# A minibinder against a DUF721 domain-containing protein

The surface that the binder covers on this betaproteobacterial DUF721 domain-containing protein has two parts: a helical stretch rich in aliphatic side chains and, beside it, a set of strands bearing glycines and a mixture of polar and nonpolar residues. Structures and binding effects alike are model predictions, and experiments might show something different.

Target sequence: MRGKTQSVTQIIDGATSLSQLQALARDGQNRLQAILPLLPVSMRSLVQSGGVEGDAWCILVPNSAMAAKLRQFLPSLCAHLRTKGWNVQTITVKVINS

Starting binder sequence: SMTEEEILKAKALELKRRVEEFIRKHPEEKEIIELLAKLAKILFTAIELIPIFKPQRATKFGKRVWEALKKFAKEAIEVLEEEIEEAEREFA

The 92-residue binder lays its second and third helices along the target's helical stretch, from S7 to A25, while the region joining them faces the strands. Each round makes one or more replacements in the template, the best design up to that point, and is judged against it. Replacements always refer to binder residues.

Round 1. F53Y is predicted to improve binding. The phenylalanine in helix 2 rests against target L21. Tyrosine keeps that contact, reaches target A25 and forms a hydrogen bond to the backbone of L21. The gain plausibly comes from adding a hydroxyl where a polar partner is available, without giving up the aromatic ring. Y53 enters the template.

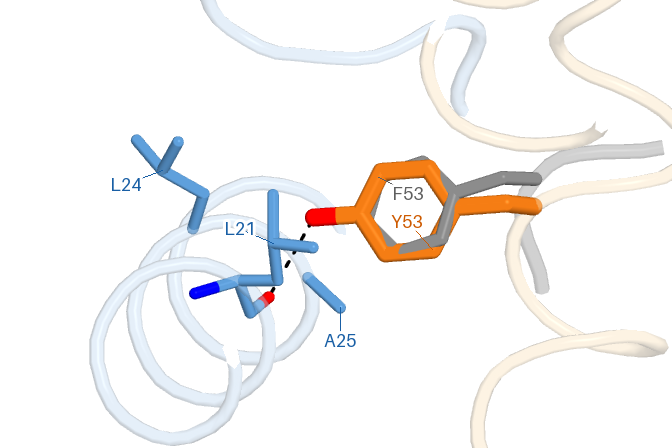
F53Y near target L21, L24 and A25, with the old binder laid onto the new pose; the old side chain is gray, the new one orange and the target's residues blue. These views use one predicted model apiece and draw its polar contacts as dashes; a bond that most other predictions lack is treated as absent in the text.

Round 2. With F61R, the design is predicted to bind more tightly. Both the old and the new side chain, in helix 3, lie against target E53. No salt bridge is seen in this model, but a positive guanidinium group is probably a better neighbor for a carboxylate than a phenyl ring is. R61 is carried forward.

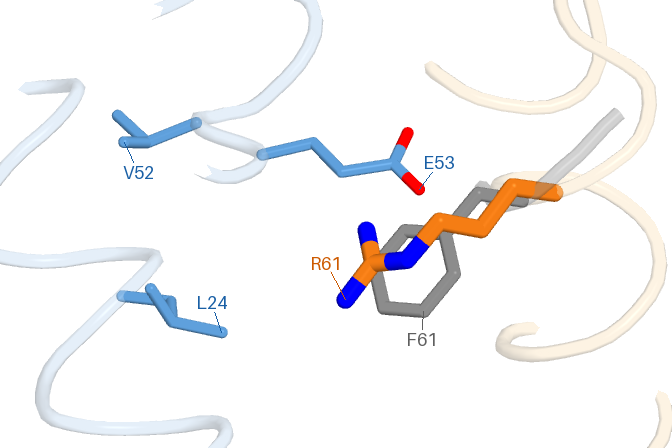
F61R with target L24, V52 and E53.

Round 3. Q56Y + A58Y is predicted to be deleterious. At the end of helix 2, Y56 covers target G50 and G51, where glutamine met only G50. In the following loop, Y58 retains alanine's contact with target K94, hydrogen-bonds to it through its own backbone and reaches target I96. Elsewhere, binder L49 loses target L21 and binder P55 loses target Q48. The two rings may win their local contacts at the expense of the surrounding fit. The template is unchanged.

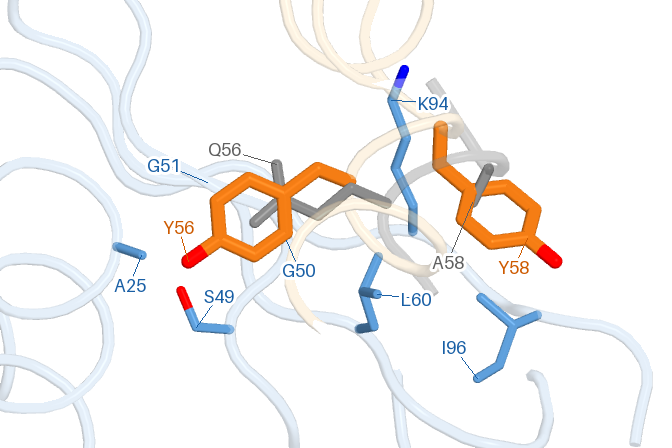
Q56Y + A58Y among target G50, G51, L60, K94 and I96.

Round 4. Q56Y alone is predicted to impair binding. The tyrosine again spreads over target G50 and G51, and binder T59 picks up target K94, but binder P55 once more parts from target Q48. Glycines leave the backbone exposed and can accommodate a flat ring, yet here the ring seems to disturb its neighbor. The template keeps Q56.

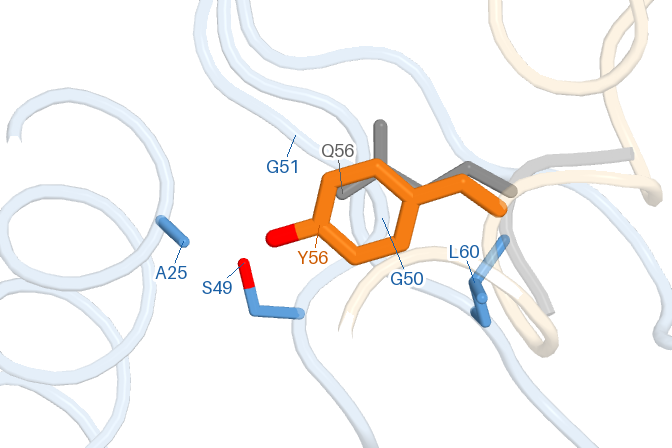
Q56Y beside target S49, G50 and G51.

Round 5. For T3S + Q56Y, the prediction is weaker binding. Neither threonine nor serine at binder position 3 has a lasting contact with the target. Y56 now extends across target S49, G50 and G51, and the contact between binder P55 and target Q48 is again missing. The resemblance to round 4 points to the tyrosine as the cause, and shows that covering more surface need not help. Neither replacement is kept.

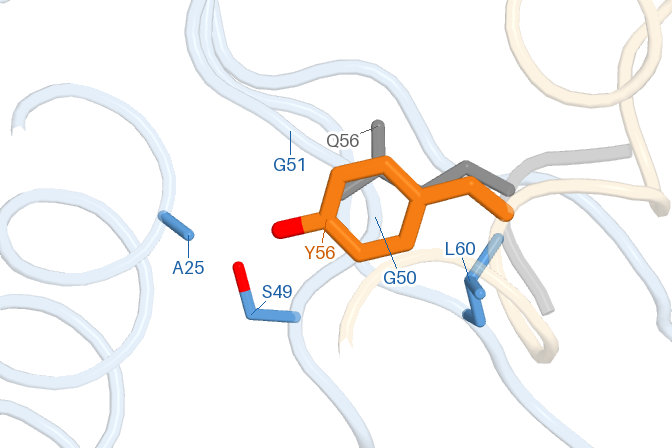
Q56Y in this round's model, with target S49, G50 and G51.

Round 6. P55K + A58Y is predicted to be beneficial. Proline only leans against target Q48, whereas lysine hydrogen-bonds to it. Y58 keeps target K94, adds the strand residues C58 and L60, and makes a hydrogen bond to the backbone of target G51. Binder I52 gains target A25, while binder Y53 loses A25 and binder R61 loosens from target E53.

The ring at 58 sits differently than in round 3, perhaps because a second tyrosine no longer competes for the space near target G51. Better anchoring on the strands is a reasonable explanation for the gain, although neither replacement is tested alone. Both join the template.

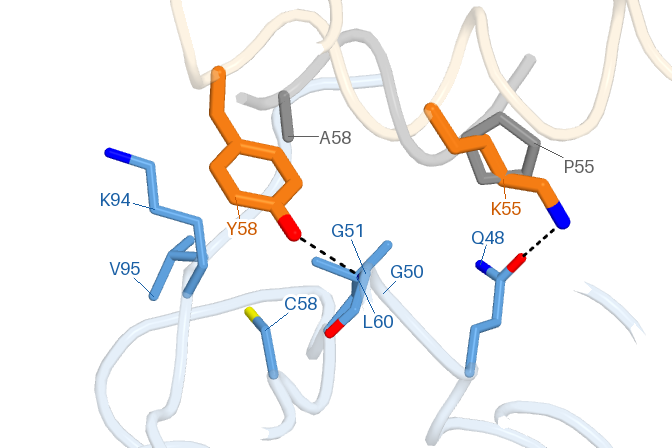
P55K + A58Y with target Q48, G51, C58, L60 and K94.

Round 7. E48T + L49R is predicted to impair binding severely. In the template, E48 only grazes target Q22, but L49 nestles among target L18, L21 and Q22. The variant cannot be placed reliably on the target, so its contacts cannot be read. Forcing a charge into a leucine-lined site is the likelier fault, though a contribution from T48 cannot be excluded. The template stands.

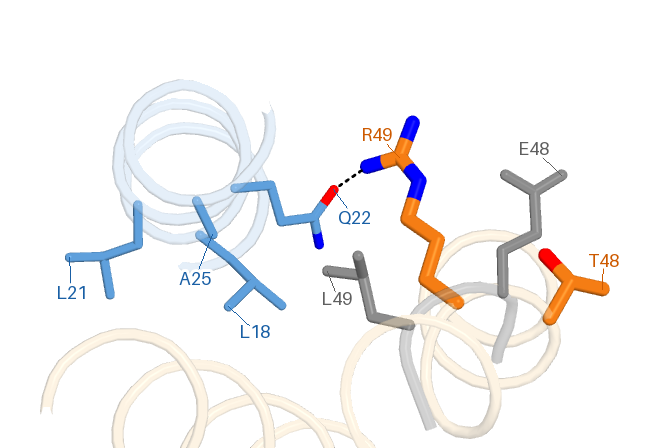
E48T + L49R with target L18, L21, Q22 and A25.

Round 8. The design carrying I52K + Q56E is predicted to bind much more weakly. Lysine all but gives up isoleucine's contact with target A25, while glutamate lies over target G50 and G51 as glutamine does in the template. The hydrogen bond from binder K55 to target Q48 disappears, as does the contact of binder Y58 with target C58. New contacts from binder Y53, Y58 and R61 to target A25, I96 and E53, respectively, do not compensate. Either new charge could be costly, one beside a methyl group and the other against bare backbone. Both are discarded.

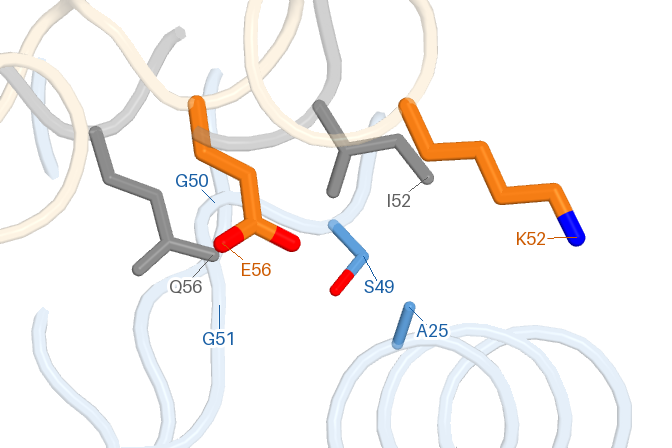
I52K + Q56E near target A25, G50 and G51.

Round 9. L49F + F72M is predicted to be strongly deleterious. F49 touches target Q22 and A25 but abandons L18 and L21, the leucines that L49 engages. In helix 3, M72 preserves phenylalanine's contacts with target G14 and L18 but loses I11. Both positions remain hydrophobic, which suggests that shape matters here as well as character. The blame cannot be divided between them, and the template retains L49 and F72.

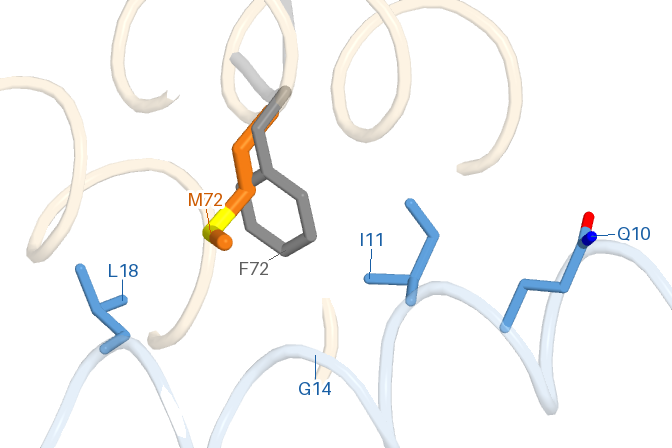
F72M with target Q10, I11, G14 and L18.

Round 10. R61Q is predicted to weaken binding greatly. The template's arginine only brushes target L24 and E53, and glutamine actually makes closer contact with E53, while binder Y58 loses target L60. These small shifts hardly account for so large an effect. Since arginine outperforms both phenylalanine and glutamine, its positive charge is the probable advantage: attraction to a carboxylate does not require tight packing. R61 stays.

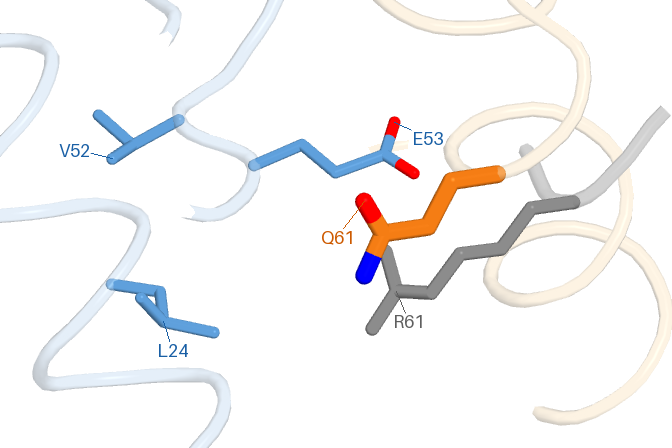
R61Q beside target L24, V52 and E53.

Round 11. Weaker binding is predicted for F72N. The phenyl ring spans target I11, G14 and L18, filling the hollow that the glycine leaves between larger side chains. Asparagine has only a faint contact with I11. A short polar group presumably leaves this nonpolar hollow unfilled, and the replacement is dropped.

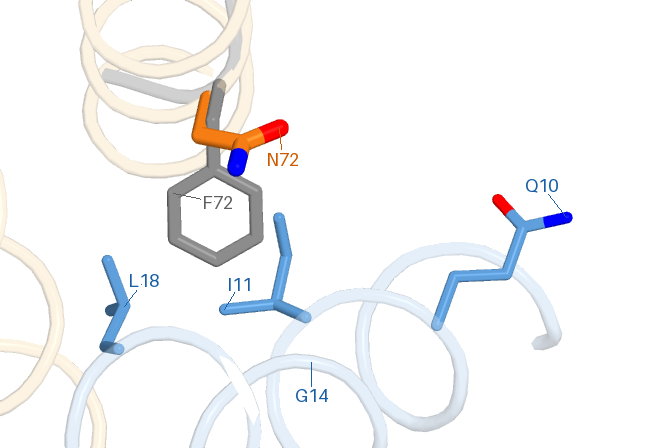
F72N facing target I11, G14 and L18.

Round 12. A76R is predicted to impair binding. Alanine in helix 3 sits against target I11, whereas arginine reaches to target T5, and the whole binder shifts. Binder R64 gains a salt bridge with target D13, but binder L39 and I42 lose target I11, and binder K38 loses target I12. The long, charged side chain apparently does not fit where a methyl group does, and the new ion pair does not repay the lost packing. A76 is retained.

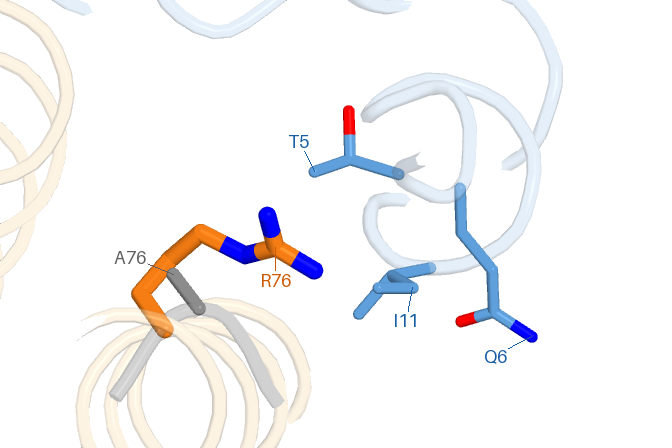
A76R with target T5, Q6 and I11.

Round 13. L39V is predicted to be neutral. Leucine in helix 2 contacts target I11, while the shorter valine only skims V8 and I11. Elsewhere, binder R61 forms a salt bridge with target E53. That gain may offset the looser packing, or position 39 may contribute little because other binder residues also cover I11. The template keeps its leucine.

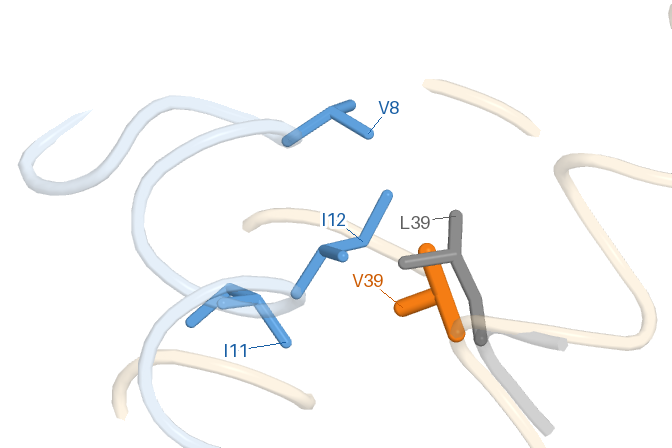
L39V near target V8, I11 and I12.

Round 14. K38R + I42L leaves predicted binding about the same. Arginine lies along target I12 just as lysine does. L42 retains isoleucine's contacts with target I11, I12 and A15 and adds L18, but binder A46 loses L18 and binder F72 loses target G14. These conservative replacements seem to redistribute the packing without improving it, and they are not adopted.

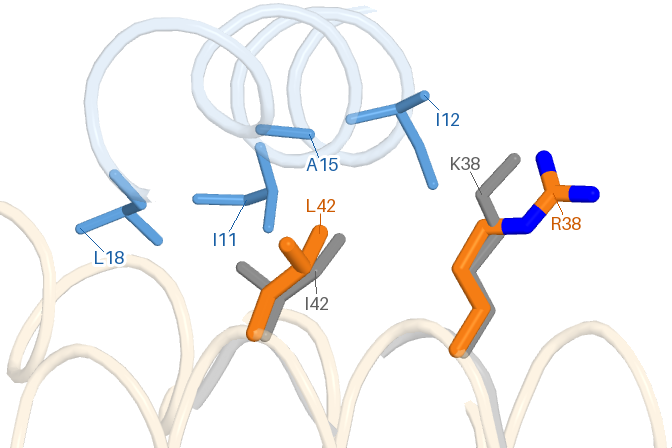
K38R + I42L against target I11, I12, A15 and L18.

Round 15. F72P is predicted to be highly deleterious. Like asparagine, proline gives up target G14 and L18 and scarcely reaches I11. Here binder T45 also loses target L18 and binder A76 loses target I11, although binder E86 gains a salt bridge with target R2. Proline lacks the backbone NH needed for helical hydrogen bonding, so distortion of helix 3 may compound the loss of the ring. F72 remains in the template.

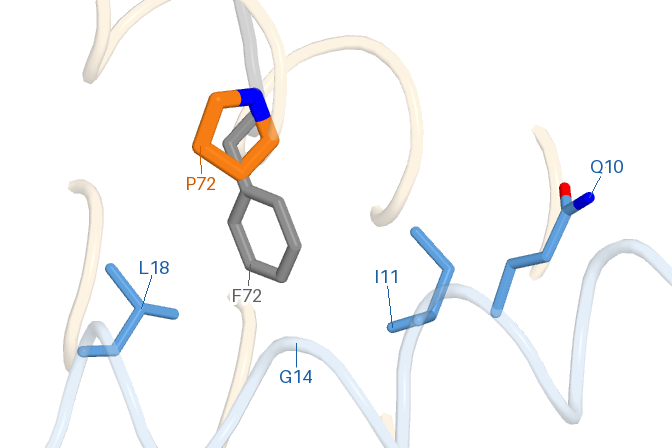
F72P opposite target I11, G14 and L18.

Round 16. T45L + T59S is predicted to improve binding. In helix 2, threonine touches target L18, and leucine engages both L18 and Q22. Loop position 59 has no persistent target contact with either side chain, and binder R61 settles against target E53. Leucine offers more nonpolar surface and favors a helix more than threonine does, making it the likelier contributor, though an indirect effect of S59 is possible. Both are kept.

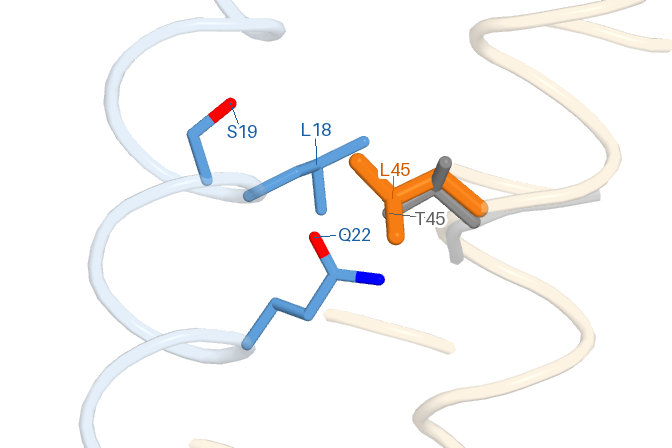
T45L with target L18, S19 and Q22.

The design from round 16 is the best overall. It carries T45L + F53Y + P55K + A58Y + T59S + F61R and is predicted to bind much more tightly than the starting binder. Its interface is modelled with confidence and includes salt bridges from binder R61 to target E53 and from binder E86 to target K4.

Final binder sequence: SMTEEEILKAKALELKRRVEEFIRKHPEEKEIIELLAKLAKILFLAIELIPIYKKQRYSKRGKRVWEALKKFAKEAIEVLEEEIEEAEREFA

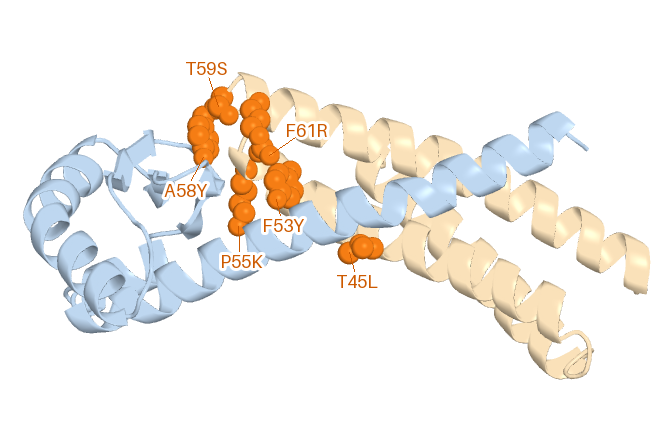
The whole final complex, with the target in pale blue, the binder in pale orange and the side chains that differ from the start as orange spheres.

On the target's helical stretch, the predictions favor closely fitted nonpolar side chains around I11, G14, L18 and L21. In the binder, that means phenylalanine at 72, a small residue such as alanine at 76, leucine at 49 and probably at 45, and isoleucine at 52 facing target A25. Positions 38, 39 and 42 tolerate the conservative replacements tried. At the end of this patch, tyrosine at 53 supplies both a ring and a hydrogen bond to the target backbone.

Toward the strands, the predictions favor more specific polar pairings: arginine at binder position 61 near target E53, and K55 together with Y58 to engage target Q48, G51 and the surface around L60. Glutamine is the preferred residue of those tried at 56. The things to avoid are tyrosine at 56, loss of the charge at 61, a short polar residue or proline at 72, and long charged side chains within the nonpolar patch. New contacts at the margins do not make up for disrupted packing at the center in these models.